Student: An arginine stands at the centre of this site, on a helix that also exposes small alanines and a phenylalanine. The target is a bacterial toxin of the RelE/ParE family, from a type II toxin-antitoxin system.

Its sequence is: MKKKAIYYEDRRNRRPVEKFINGFELKIKAKVLARIEFLEGRWQELRRPYVDALQEGLYELRVIFSGNQIRVIYAYMFSDYIVLLHGIIKKTREVPQEDMLKAKNRMNDFQMRFREGRIKLPKIE

The starting design, a 64-residue minibinder, is: MFEDFNKSEEIKYLEMLIEGFELYFKTRKYYPNEEERKEQEEEDELDLEILEELKEKLRKLKSQ

In silico complex, binder last:
Amino acid sequence: MKKKAIYYEDRRNRRPVEKFINGFELKIKAKVLARIEFLEGRWQELRRPYVDALQEGLYELRVIFSGNQIRVIYAYMFSDYIVLLHGIIKKTREVPQEDMLKAKNRMNDFQMRFREGRIKLPKIE
Amino acid sequence: MFEDFNKSEEIKYLEMLIEGFELYFKTRKYYPNEEERKEQEEEDELDLEILEELKEKLRKLKSQ
């Protein structure tokens, strides 16, 4: 059973994680996107150090490049989807509380809009 | 992954991922710090598995 990764969209239809990923050069962008592809197929199998549970239904995808730590914060939502909420580059292991709060607010926003019938989800193949 | 790709578009997407991933391996730096080097080796093990899966997906898609 696989899940489909989708970008969180804000109320202005901006996709912050898409922008975050597209800001990388090809070799890093490809690695991040490929890890998301792998997560879609292997979400039940993945454990530390590649993913980690945060708090309150939030998870992080961990990608290393050139001594830097890329984190993509995500949540399992709407039964069969992985929603990509927030991306950061950090030099430490812990996600700052400010970034945790941002991801939580986006998750709650997307959940609320879904319940209001305002989110169209792509089909899962 | 995030888009409704037709077959041709999916092939191009997978080719981009494989190209970028291979470029990453070709140009990455080795780290002198043992902790970072160990993390990189574990990272490489997963990344090689992912690269093989991407190549397999591409091969199957082209054979359809």

Tutor: Every structure and binding effect we discuss is computed, not measured.

Student: True or false: compared with the starting design, our first parent, E39D/L46W changes predicted binding very little.

Tutor: False; predicted binding deteriorates, so the parent stays. Both positions lie in the binder's second helix. Glu39 reaches the target's Ile64, whereas the shorter Asp has no lasting partner. Trp46 keeps the target's Phe38 and Tyr50 but trades its Arg35 for the target's own Leu46. Lost reach or added bulk could be responsible.

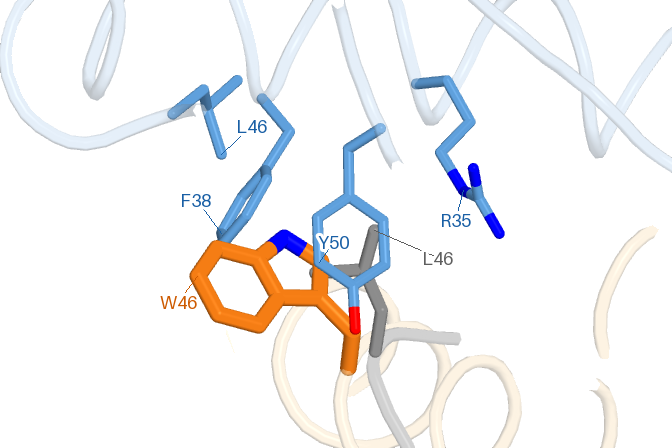
L46W, with the old side chain gray, the new one orange, and target Arg35, Phe38, Leu46 and Tyr50 blue. In every panel, a dashed line is a polar contact in that particular model; a bond that most other predictions lack is treated as absent in the text.

Student: Is K12E a predicted improvement or a regression?

Tutor: Neither; it performs on par. Neither Lys nor Glu at this first-helix position holds a contact with the target, which probably explains why reversing the charge matters little. A tie leaves the parent in place.

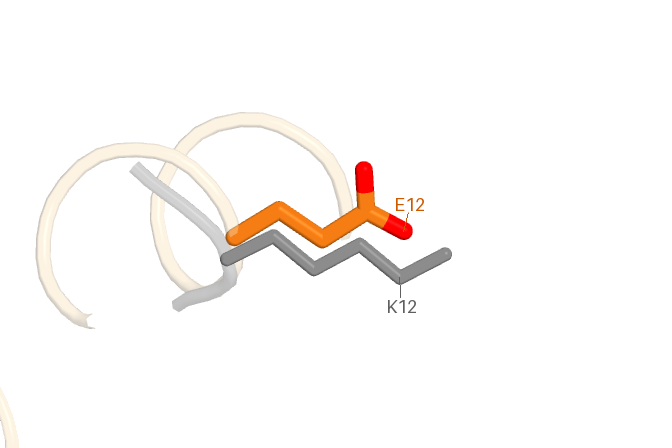
K12E, with no target residue near enough to be drawn.

Student: Is the F2L/E43D variant expected to bind more tightly than the parent?

Tutor: Yes, more tightly, and it becomes the parent. In the binder's opening loop, Leu2 keeps the target's Ala5, Tyr7, Ile36 and Leu84, a largely hydrophobic patch, and exchanges Leu33 for Ile6. In the second helix, Asp43 preserves the salt bridges Glu makes to target Lys31 and Arg35. It gains a backbone hydrogen bond with Arg35, while one to the target's Ile64 backbone drops out. Binder Asp4 also pairs with target Lys4. The replacements arrive together, so neither can take the credit alone.

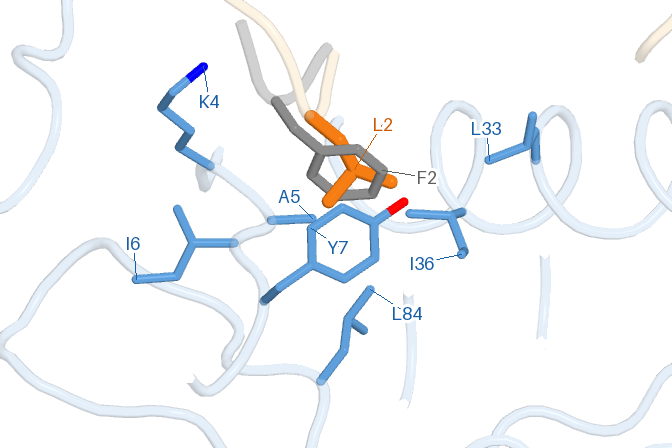
F2L among target Ala5, Ile6, Tyr7, Leu33, Ile36 and Leu84.

Student: Is F21Q/Y24D neutral as far as modelled binding goes?

Tutor: No, it's detrimental, and is dropped. In the first helix, Phe21 lies against target Lys31 and Ala34, while Gln retains only Ala34. Binder Tyr24 both hydrogen-bonds to that lysine and rests along it; Asp offers a salt bridge instead, still touching target Phe65. The binder's Asp4 also loses its salt bridge. This stretch may need nonpolar cover more than another charge pair, though the two replacements cannot be separated.

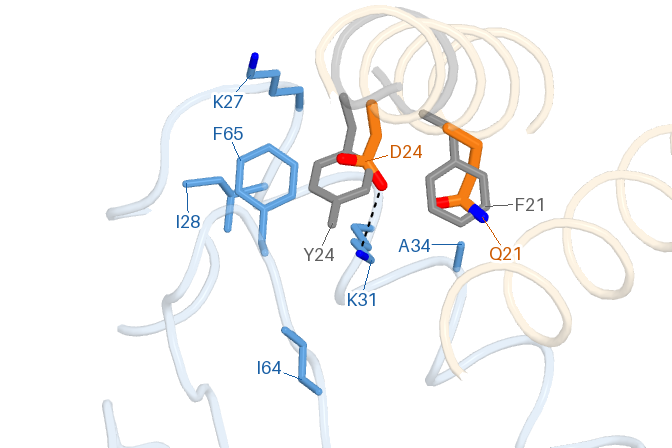
F21Q/Y24D near target Lys27, Lys31, Ala34 and Phe65.

Student: True or false: the F21I variant is predicted to outperform the parent.

Tutor: True, and it is the new parent. Ile21 only grazes target Ala30, Lys31 and Ala34, where Phe sits firmly against the latter two, so its own contacts don't explain the gain. Perhaps a smaller hydrophobic side chain lets the helix settle better: binder Leu17 now reaches Ala34, and binder Tyr30 meets the target's Ser66 and Gly67.

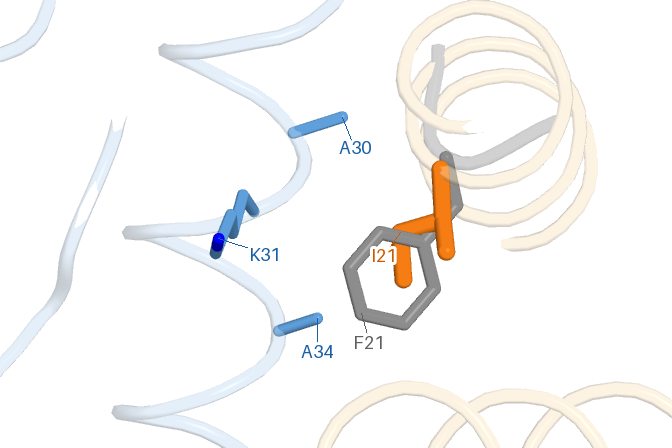
F21I facing target Ala30, Lys31 and Ala34.

Student: In computed binding, is E3Y/R28V an improvement or a regression?

Tutor: Neither; it matches the parent. Binder Glu3 sits near the like-charged Glu18 of the target, whereas Tyr touches and hydrogen-bonds to both Glu18 and target Tyr7. Loop position 28 has no stable contact either way. The attractive new bonds bring no net gain, possibly because the binder's Asp4 and Tyr30 lose their partners.

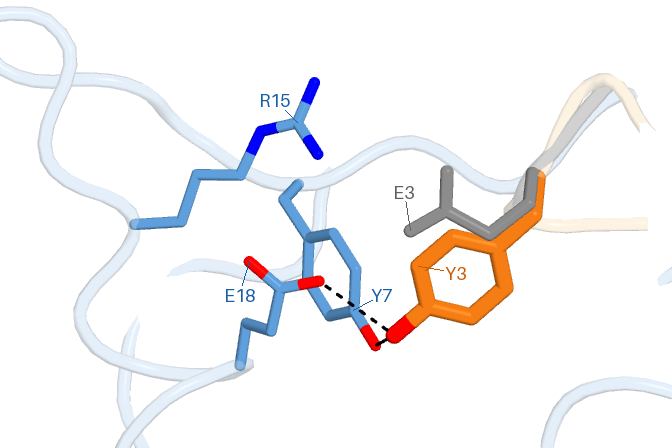
E3Y beside target Tyr7, Arg15 and Glu18.

Student: Does the I21L variant bind more tightly in the predictions?

Tutor: No, just as tightly, so Ile stays. Leu makes fuller contact with target Lys31 and Ala34, while binder Leu17 and Tyr30 give up their recent gains. Those contacts therefore look dispensable, and position 21 seems simply to suit a medium-sized aliphatic side chain.

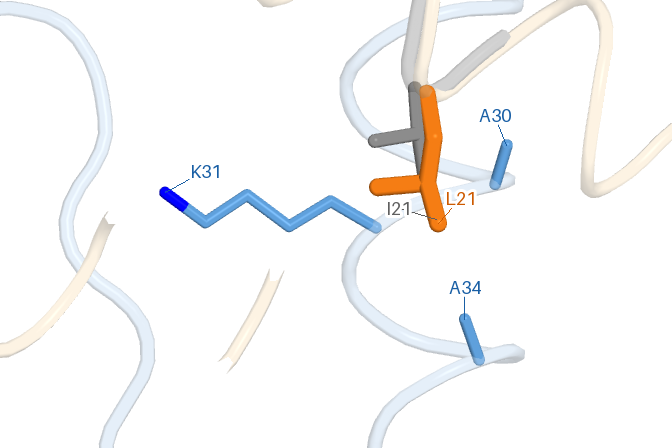
I21L opposite target Ala30, Lys31 and Ala34.

Student: Is E42F/E49I predicted to be neutral?

Tutor: Yes, neutral. In the second helix, Phe42 keeps the contact Glu has with target Pro49 and adds Tyr50, including a backbone hydrogen bond. Binder Ile49 stays against target Phe38 but cannot keep the glutamate's salt bridge to target Arg42. A gain and a loss may cancel, or both may be minor.

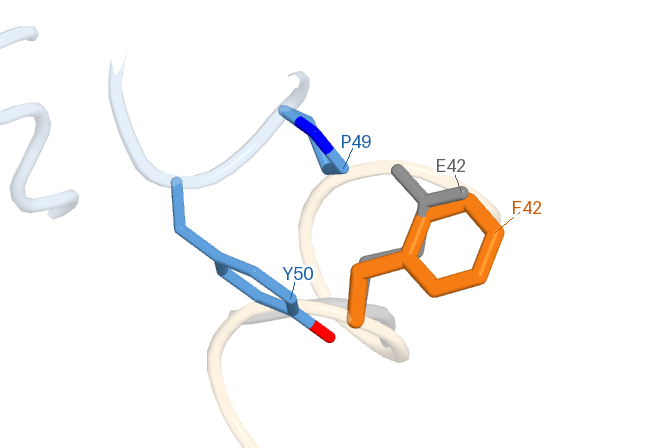
E42F next to target Pro49 and Tyr50.

Student: True or false: L54A changes modelled binding very little.

Tutor: False; it deteriorates sharply, and Leu is retained. Leu54, in the second helix, only brushes target Ala34, and Ala makes no lasting contact. That seems too little to explain so large a drop. The leucine may instead brace the binder's helices against each other, which would fit binder Leu17 slipping off target Leu33 in this variant.

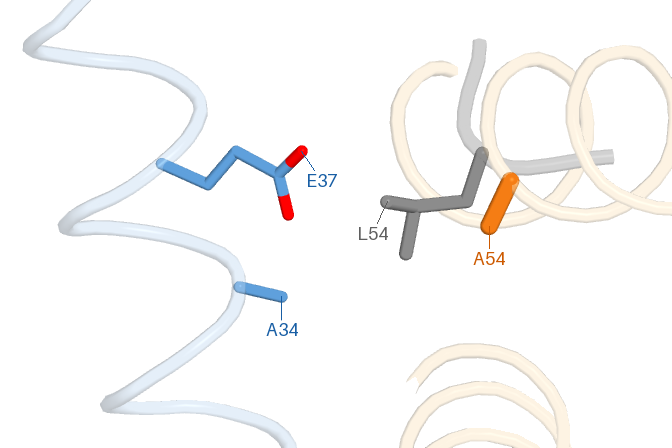
L54A with target Ala34 and Glu37.

Student: Is E3Y/I21L expected to be a step forward or back?

Tutor: Neither; it comes out level. Tyr3 again replaces a like-charge encounter with hydrogen bonds to target Tyr7 and Glu18, and Leu21 again sits more fully against target Lys31 and Ala34 than Ile does. Since I21L alone also ties, the tyrosine appears to add little.

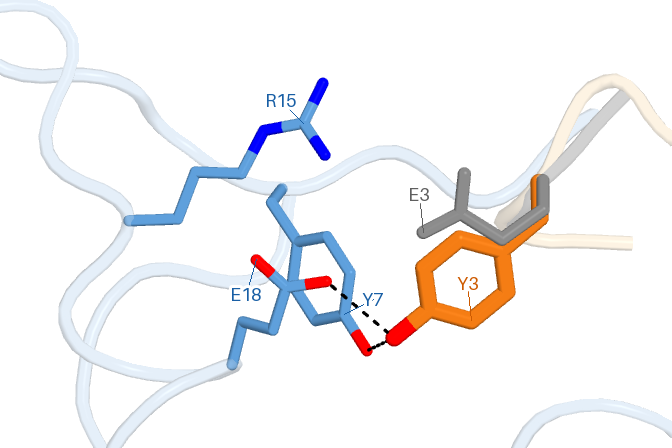
E3Y with target Tyr7, Arg15 and Glu18.

Student: Is the L23I variant modelled as binding more tightly than the parent?

Tutor: No, about as tightly. Both isomers lean on target Lys27 from the first helix. A lysine's long hydrocarbon stem offers a nonpolar surface, and here it apparently accepts either branching pattern.

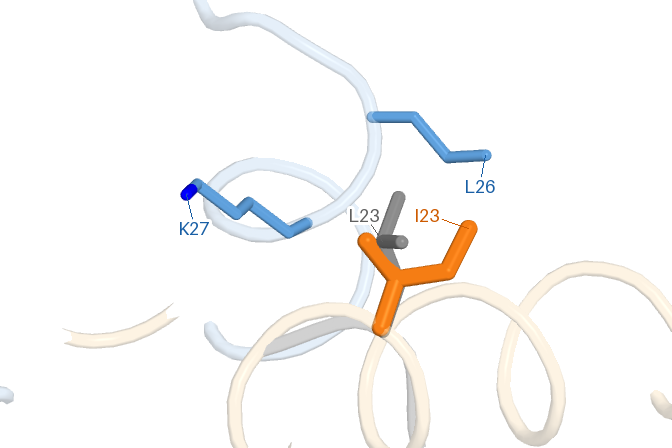
L23I alongside target Leu26 and Lys27.

Student: Is D43Q a neutral replacement for predicted binding?

Tutor: Yes, neutral. Binder Asp43 forms salt bridges with target Lys31 and Arg35. Gln loses both, but hydrogen-bonds to Arg35 and the backbone of target Arg62, and remains against target Ile64. Hydrogen bonding seems able to stand in for charge here, perhaps because binder Asp47 still pairs with both basic residues.

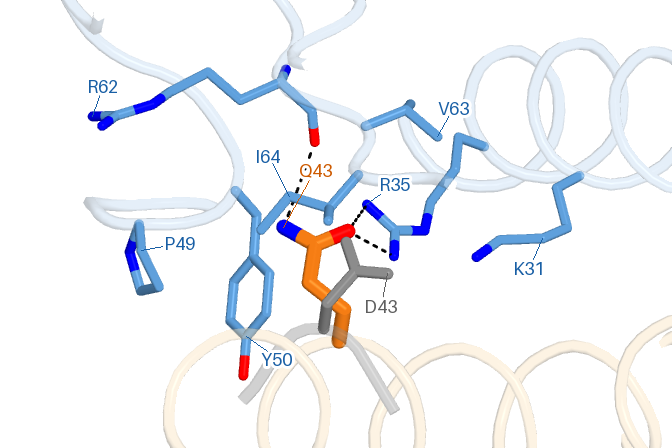
D43Q amid target Lys31, Arg35, Arg62 and Ile64.

Student: True or false: L2P/E3Y would outperform the parent in computed binding.

Tutor: False, the two would tie. Pro2 keeps the leucine's contacts with target Ala5, Ile6, Tyr7 and Leu84, but not Ile36. Tyr3 bonds to target Tyr7 and Glu18 as before and adds a backbone hydrogen bond to Lys4, which loses its salt bridge with binder Asp4. The opening loop seems to tolerate more than one arrangement.

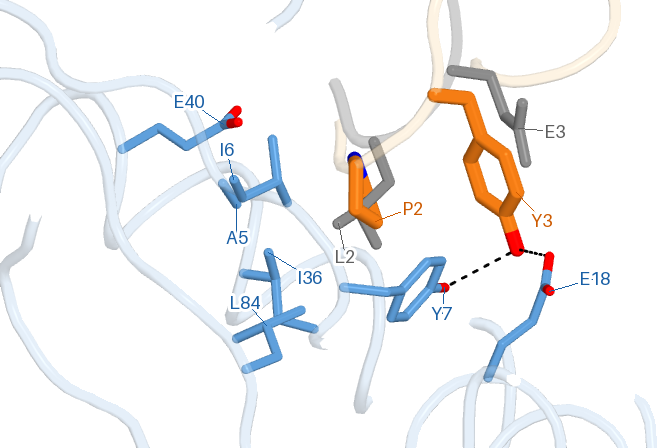
L2P/E3Y against target Ala5, Ile6, Tyr7, Glu18, Ile36 and Leu84.

Student: True or false: L17F makes very little difference to predicted binding.

Tutor: False; it becomes far worse, and the parent stands. From the first helix, Leu17 nestles among target Ala30, Leu33 and Ala34. Phe keeps the latter two but leaves Ala30 and meets the target's charged Glu37. The rigid ring is probably too large for this shallow spot, however hydrophobic it is.

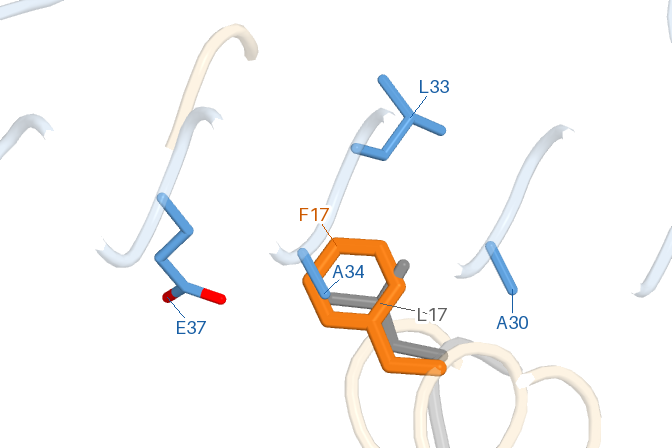
L17F among target Ala30, Leu33, Ala34 and Glu37.

Student: Is I21L/D47T an improvement or a regression in the predictions?

Tutor: Neither; it performs on par. Leu21 contacts target Ala30, Lys31 and Ala34, which Ile only skims. In the second helix, Thr47 exchanges the aspartate's salt bridges to target Lys31 and Arg35 for a hydrogen bond to Arg35. Binder Asp43 is still present, so the two aspartates may cover for each other.

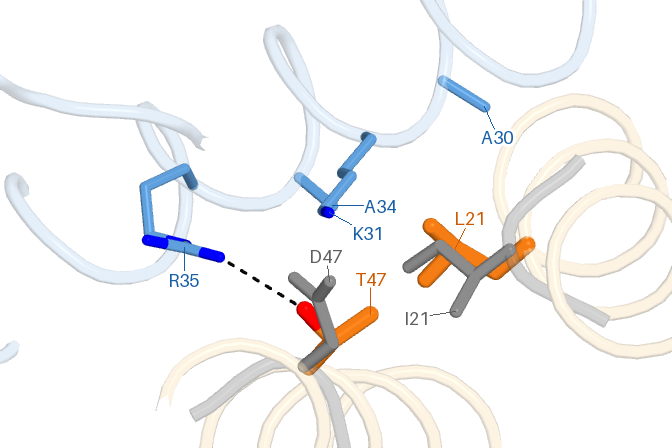
I21L/D47T facing target Ala30, Lys31, Ala34 and Arg35.

Student: Should we expect the E19Q variant to bind more tightly?

Tutor: No, the prediction is just as tight. Glu19 in the first helix touches target Leu26, and Gln has no stable contact. That touch involves no charge pairing and appears to contribute little.

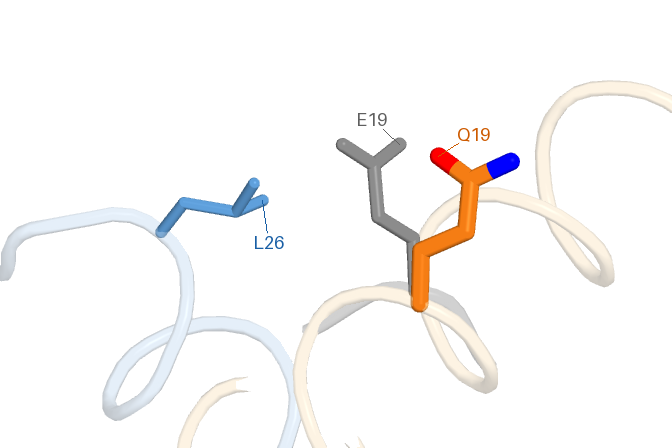
E19Q near target Leu26.

Student: Which design comes out best overall?

Tutor: The one carrying F2L/F21I/E43D. It is predicted to bind far better than the start, and its interface is modelled with confidence.

Its sequence is: MLEDFNKSEEIKYLEMLIEGIELYFKTRKYYPNEEERKEQEEDDELDLEILEELKEKLRKLKSQ

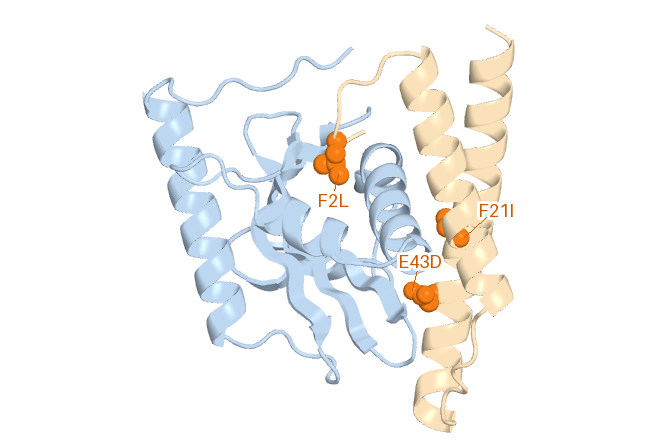
The whole final complex, with the target pale blue, the binder pale orange and the side chains of F2L/F21I/E43D as orange spheres.

Student: So what does this target want from a binder?

Tutor: The predictions favor medium-sized aliphatic side chains over the target's Ala30, Leu33 and Ala34: Leu at binder position 17 and Ile or Leu at 21, with Leu54 probably supporting them. Binder Leu2 covers the hydrophobic patch around target Tyr7, with Pro tolerated alongside E3Y. Binder Tyr24 lies along target Lys31, and binder Leu46 and Ile50 meet target Phe38.

They also favor acidic or hydrogen-bonding partners for target Lys31 and Arg35 at binder positions 43 and 47. Either aspartate can give way to a neutral polar residue while the other remains; losing both is untested.

Above all, they argue against Phe at binder position 17 and Ala at 54. Phe at 21 is also less favored, as are the pairs F21Q/Y24D and E39D/L46W. Extra contacts at the rim, such as those of binder Tyr3 or Phe42, bring no predicted gain in the combinations tried.